Side-chain preferences of a minibinder against a HEPN domain

An arginine on a loop, flanked by aromatic residues, marked one edge of the binding site on this HEPN domain-containing protein from Methanosarcinales. Beside it lay a hydrophobic patch ringed by charges. All effects described here were computed, with structures and outcomes coming from prediction and not from experiment.

Target: MRDKKLEWIRKWFIKAEKDIRVAERFLNDVEMADIVCFHAQQAAEKCLKAYLNWLEIEYPKTHLLEQLIELASLKDRDILKLKGDSAKLSPFAVGARYPEFEVPSREDASEIVEISQEIKRYILSKLPPVYEK

Starting binder: NEKNEKYLEEMEKIAEEMVKDGDLEDDEDDDIIVTEEEVKKLIKLAKNYYEKGSEEDAKKFEELVDKLPDRYKRPLFMFYRAVLILKKLENQ

The two are predicted to dock like this:
Amino acid sequence: MRDKKLEWIRKWFIKAEKDIRVAERFLNDVEMADIVCFHAQQAAEKCLKAYLNWLEIEYPKTHLLEQLIELASLKDRDILKLKGDSAKLSPFAVGARYPEFEVPSREDASEIVEISQEIKRYILSKLPPVYEK
Amino acid sequence: NEKNEKYLEEMEKIAEEMVKDGDLEDDEDDDIIVTEEEVKKLIKLAKNYYEKGSEEDAKKFEELVDKLPDRYKRPLFMFYRAVLILKKLENQ
């Protein structure tokens, strides 16, 4: 049972890594800074949902990282330290597709990617080893 | 411009690969199955907005894709977001 659950969790992280790879591919292309941030938000969302599955906490269909963090805090209060930074990714969720949206700078996109990676690293630190040796 | 078209070609390939990969949240027995050919038709609607300014095709894309399971919705909206951003930048 635990091995099957961890195998399922691993699939989430594999997909999150694909999002991070796309973000990194375009990180230096200023025209694509919004897409970089979109994929960074997707990666963080997948990591948080994988963690909620590990914690056996049900969650609604949502793209709000703050809400997912609040839910995880029911069993891991330390994760609340990430809540403020996670809110910076919310404008880039799949439902935010306004043409009037200001395109982020490359520096903003780099910060957003780093926050996403920090969320991923935090969650991996709370799980048994997810990746093969 | 040619640079933007290259970006969209890359994003189209990425979106198609993500559709094939699937989404773990939508691993339910859903009646909605979108073939590779149908994915390409939906991508064409978004491309028509980029290439021709077709507001009608953009609206049709949004209406059709918004009802799909996340397996299709997320990669297709990711592609559409690229269309919107690059179109906006081209007009500046």
């Amino acid at each position: 049972m635990r091995d099957k659950k961890l195998e399922w969790i691993r699939k989430w992280f594999i997909k999150a890594e694909k999002d991070i790879r796309v973000a990194e591919r375009f990180l230096n292309d200023v025209e694509m800074a919004d897409i970089v941030c979109f994929h960074a938000q997707q990666a963080a969302e997948k990591c948080l949902k994988a963690y909620l599955n590990w914690l056996e906490i049900e969650y609604p269909k949502t793209h709000l990282l703050e809400q997912l963090i609040e839910l995880a805090s029911l069993k891991d209060r330390d994760i609340l330290k990430l809540k403020g930074d996670s809110a910076k990714l919310s404008p880039f969720a799949v439902g935010a597709r306004y043409p009037e949206f200001e395109v982020p700078s490359r520096e903003d996109a780099s910060e957003i990617v780093e926050i996403s990676q920090e969320i991923k690293r935090y969650i991996l630190s709370k799980l048994p080893p997810v990746y093969e040796k | 411009n040619e640079k933007n078209e290259k970006y969209l070609e890359e994003m189209e390939k990425i979106a198609e690969e993500m559709v094939k990969d699937g989404d773990l949240e939508d691993d339910e027995d859903d009646d909605i199955i979108v073939t590779e050919e149908e994915v390409k038709k939906l991508i064409k609607l978004a491309k028509n907005y980029y290439e021709k300014g077709s507001e009608e095709d953009a609206k049709k894309f949004e209406e059709l894709v918004d009802k799909l399971p996340d397996r299709y919705k997320r990669p297709l909206f990711m592609f559409y977001r690229a269309v919107l951003i690059l179109k906006k930048l081209e007009n500046q």

Labels such as R97 denote target residues, while binder residues are given by position. The binder engaged the target through its first helix, the following loop and its fourth helix. Each variant was built on and compared with the baseline, the best design up to that point.

1. With M to L at position 11, G to Q at 22, D to E at 23 and R to M at 74, predicted recognition deteriorated sharply. Methionine at 74 lay against F38 and R97 but could not keep the arginine's salt bridge to E45. Leucine at 11 retained F26 while losing M32 and I35, the backbone hydrogen bond from 22 to K15 disappeared, and the binder shifted. No single mutation could be blamed.

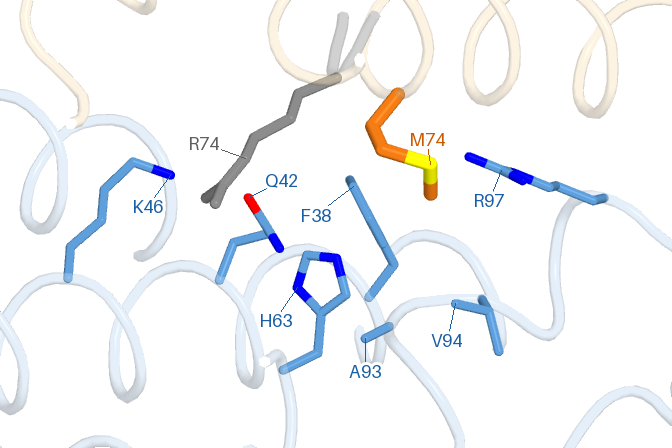
R to M at position 74 near target F38, A93 and R97, with the old side chain gray, the new one orange and target residues blue. Here and below, any dashes link polar atoms that lie close in one sampled model; the description keeps to bonds found in a majority of the models.

2. After A to V at position 82 and L to I at 84, modelled binding moved upward. Alanine at 82 had touched only I35, whereas valine also reached M32, plausibly filling the hydrophobic patch better. Isoleucine at 84 merely grazed A96, R97 and F101, where leucine had rested on R97. Elsewhere, the arginine at 74 gained a hydrogen bond to H63. Both mutations entered the baseline.

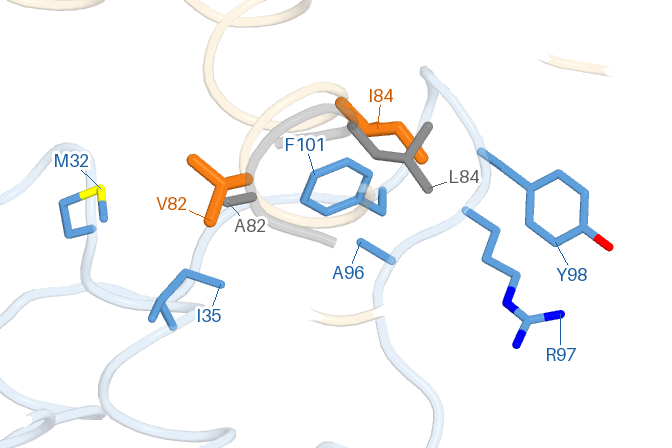
A to V at position 82 and L to I at 84, with target M32, I35 and R97.

3. The mutation V to I at position 82 was predicted to be strongly affinity-reducing. Isoleucine met the same M32 and I35, but position 11 lost M32 and position 24 lost K15. The extra carbon may have been enough to unsettle a close fit.

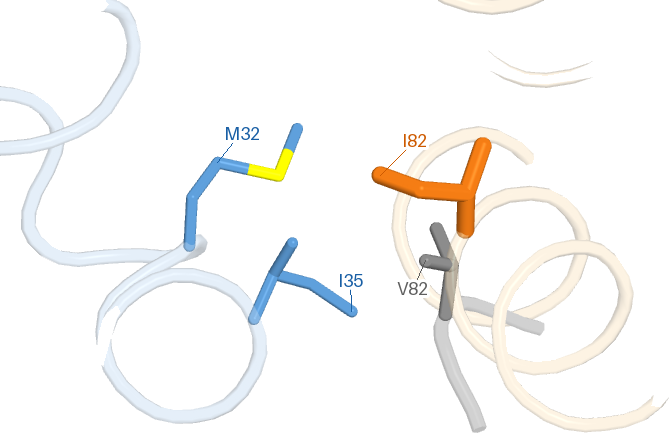
V to I at position 82, with target M32 and I35.

4. Given L to F at position 24, R to H at 81, V to W at 82 and K to L at 88, recognition was expected to fall steeply. Histidine at 81 kept a hydrogen bond to D34 but lacked the arginine's salt bridge and its packing against I35 and F38. Leucine at 88 could not replace the lysine's hydrogen bonds to the backbone of P99 and F101. Tryptophan brought far more bulk against M32 and I35, and phenylalanine at 24 exchanged K11 and K15 for K46, K49 and A50. Their separate effects remained unknown.

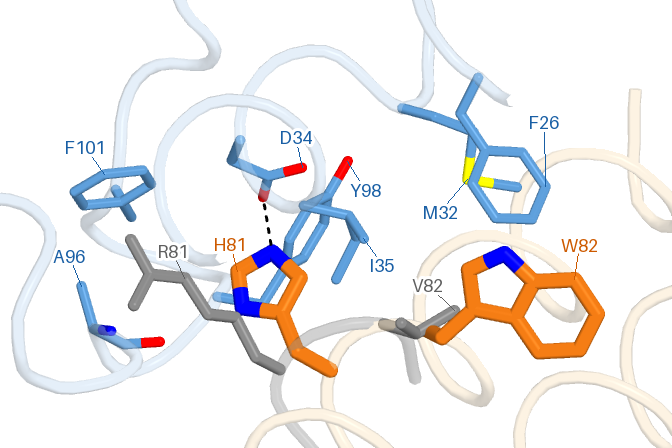
R to H at position 81 and V to W at 82, with target M32, D34, I35 and A96.

5. Following E to S at position 10 and L to I at 89, computed binding declined. The short, neutral serine gave up a salt bridge with R25 and contact with F26, while position 89 still touched E31. The lost charge pair was the likelier cause, although it was not tested alone.

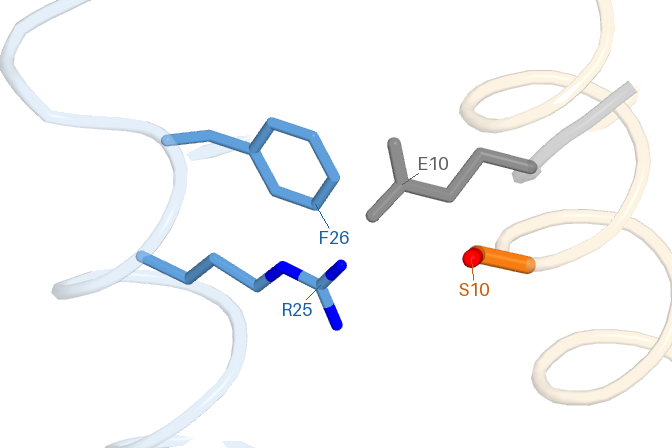
E to S at position 10, with target R25 and F26.

6. The pair F to V at position 77 and I to A at 84 was predicted to reduce affinity greatly. Valine touched Y98 instead of R97, and alanine lost even the light contacts of isoleucine. An aromatic ring can lie along an arginine side chain, so shrinking both residues probably left R97 poorly covered.

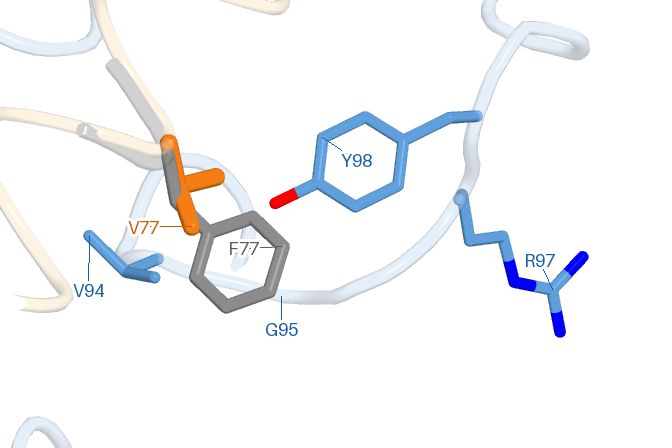
F to V at position 77, with target R97 and Y98.

7. With M to F at position 11, predicted recognition improved. The ring kept F26 and I35 but gave up M32. New contacts arose from position 18 to Q42, from 70 to H63 and from 74 to F38, although position 3 lost its salt bridge to E31. The rigid aromatic group may have seated the binder better on the hydrophobic patch, and it was carried forward.

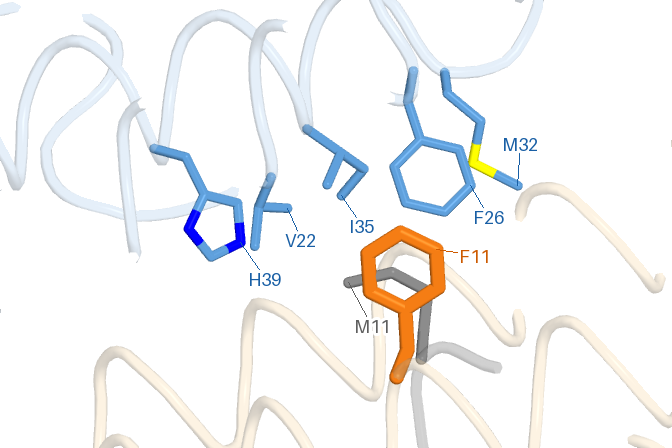
M to F at position 11, with target F26, M32 and I35.

8. After D to Q at position 27, modelled binding stayed about level. A salt bridge with K61 became a glancing contact, suggesting that this loop charge pair contributed little. The baseline kept its aspartate.

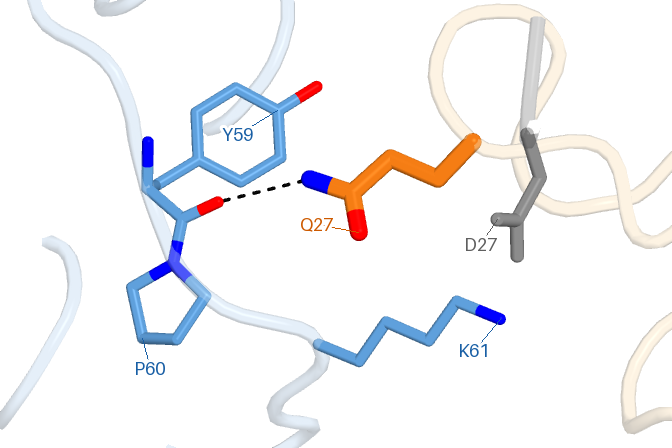
D to Q at position 27, with target K61.

9. Together, I to F at position 85 and K to R at 88 were predicted to be strongly affinity-reducing. Phenylalanine kept E31 and M32 but lost I35, and arginine failed to reproduce the lysine's hydrogen bond to the P99 backbone. Positions 78 and 81 also lost contacts, so the larger side chains may have displaced the fourth helix.

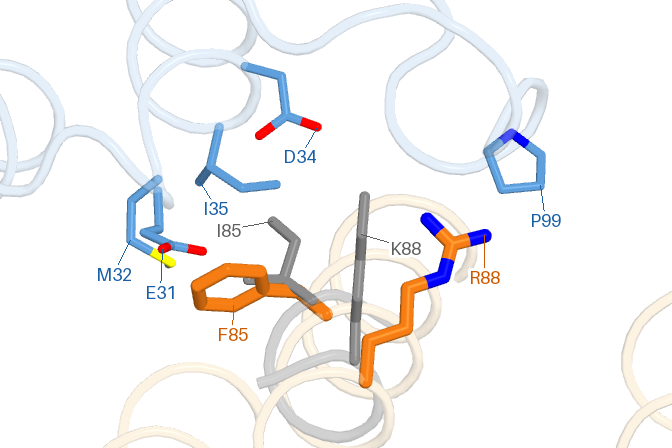
I to F at position 85 and K to R at 88, with target E31, M32, I35 and P99.

10. Given V to F at position 82, recognition was expected to deteriorate markedly. The ring lay on M32 instead of I35, and position 84 lost R97. As with isoleucine, the result suggested little room for anything larger than valine.

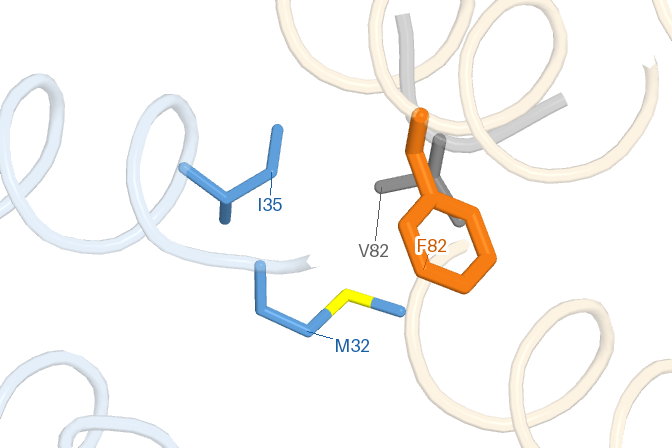
V to F at position 82, with target M32 and I35.

11. Following Y to F at position 7, I to L at 14, M to F at 18 and Y to H at 80, computed binding moved downward. Removing the hydroxyl at 7 removed a hydrogen bond to D29, while position 14 stayed on V22. Phenylalanine at 18 left F38 and Q42 for K18, D19 and V22, and histidine at 80 no longer rested on R97. Any of these losses could have contributed.

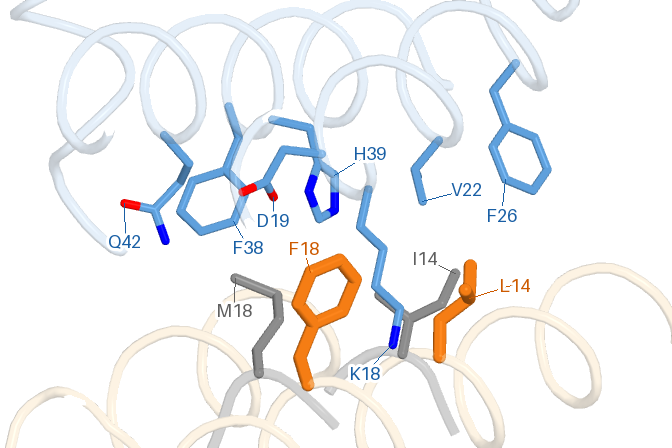
I to L at position 14 and M to F at 18, with target V22, F38, H39 and Q42.

12. The combination of D to E at positions 21 and 23, L to I at 24 and L to R at 64 was predicted to enhance affinity. The longer glutamate at 21 traded a salt bridge with K15 for one with K46 and added packing against W12. Isoleucine at 24 lay among W8, W12, K49 and A50, where leucine had touched only K15. These gains apparently outweighed placing the acids at 21 and 23 near D19 and E45, respectively. Position 64 made no lasting contact. All four mutations joined the baseline.

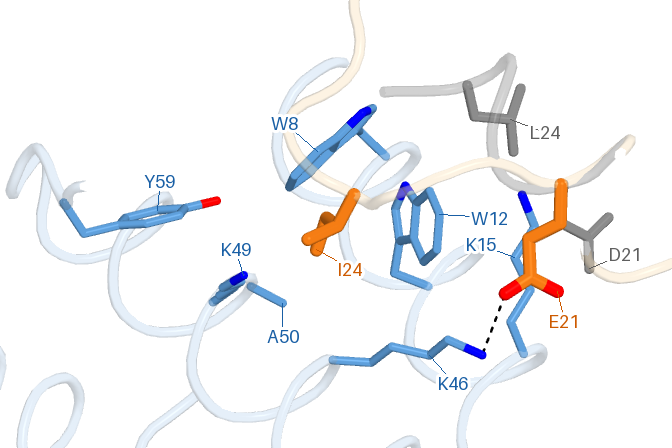
D to E at position 21 and L to I at 24, with the old binder overlaid on the new pose, near target W8, W12, K46 and K49.

13. With I to V at position 14, G to A at 22, R to Y at 81 and V to I at 82, predicted recognition deteriorated severely. The binder could not be placed reliably, leaving no new contacts to interpret. Tyrosine could not have kept the salt bridge from 81 to D34, however, and isoleucine at 82 had already fared badly alone.

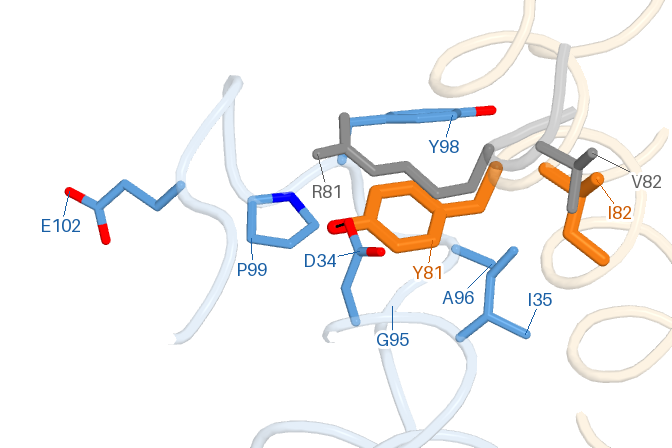
R to Y at position 81 and V to I at 82, with target D34, I35 and Y98.

14. After K to R at position 3 and M to F at 78, modelled binding weakened. Arginine formed a salt bridge with D29, and phenylalanine added I35 and H39 to the existing contact with F38. Yet position 74 lost F38 and position 18 lost Q42, so the ring may have crowded its neighbors.

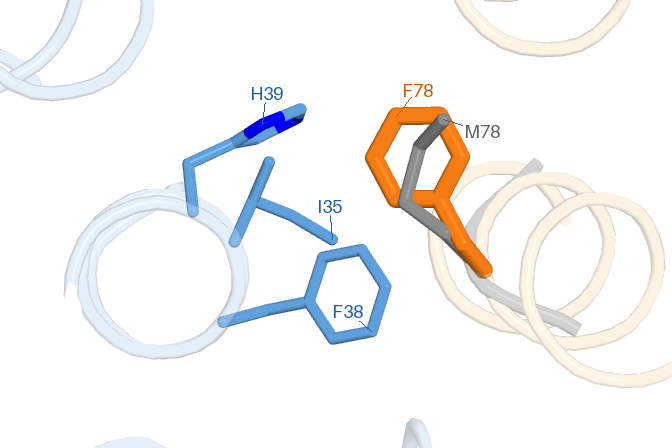
M to F at position 78, with target I35, F38 and H39.

15. The mutation I to M at position 84 was predicted to be roughly affinity-neutral. Methionine kept R97 but lost P99, suggesting some tolerance of side-chain shape here. Isoleucine remained in the baseline.

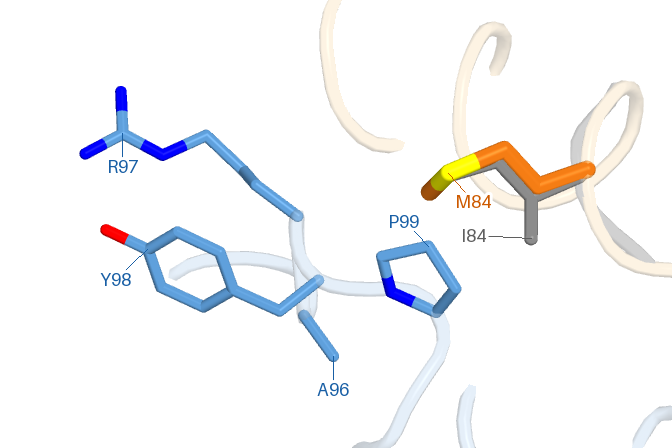
I to M at position 84, with target R97 and P99.

16. Given F to L at position 11 and E to W at 21, recognition was expected to fall sharply. No trustworthy pose emerged. The mutations removed both the ring that had spanned V22, F26, M32 and I35 and the charge that had paired with K46, and their effects could not be separated.

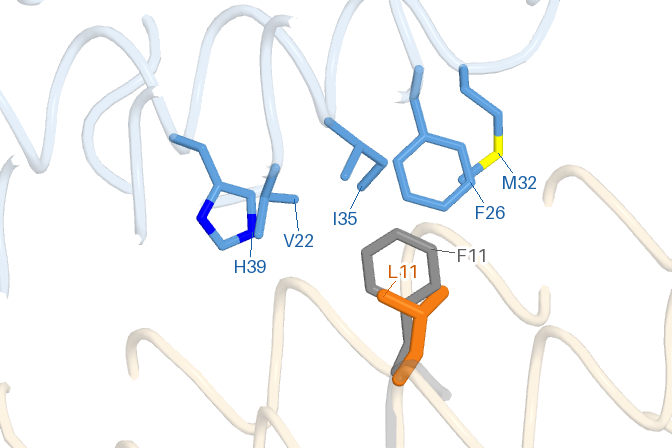
F to L at position 11, overlaid on the earlier design's pose, with target V22, F26, M32 and I35.

The best design was variant 12, which also carried the mutations of variants 2 and 7. Its interface was modelled confidently, and its predicted binding far exceeded that of the starting binder.

Final binder: NEKNEKYLEEFEKIAEEMVKEGEIEDDEDDDIIVTEEEVKKLIKLAKNYYEKGSEEDAKKFEERVDKLPDRYKRPLFMFYRVVIILKKLENQ

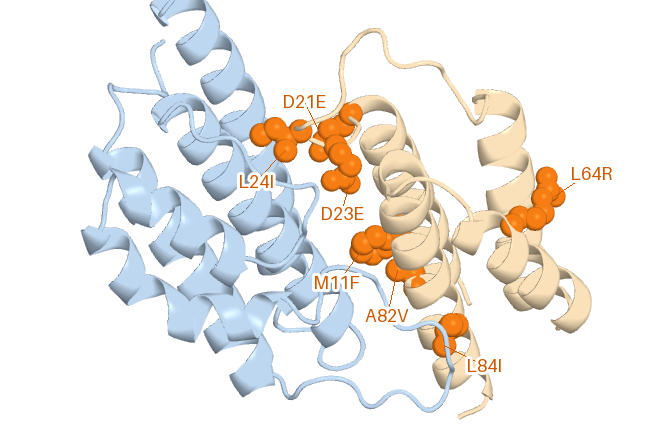
The final complex, with the target pale blue, the binder pale orange and side chains that differ from the start as orange spheres.

The predictions favored a closely fitted hydrophobic core on F26, M32 and I35, with phenylalanine at binder position 11 and valine at 82, the two positions best supported by single mutations. Combined mutations pointed less firmly to isoleucine at 85, methionine at 18 and 78 against F38, and an aromatic ring at 77 on R97. Around this core, the preferred design paired arginines at 74 and 81 with E45 and D34, and glutamates at 10 and 21 with R25 and K46, while isoleucine at 24 met W8 and W12. Positions 27 and 84 each tolerated a substitution. The predictions argued chiefly against enlarging position 82 beyond valine and, more tentatively, against aromatic bulk at 78 or 85 and removal of those four charges.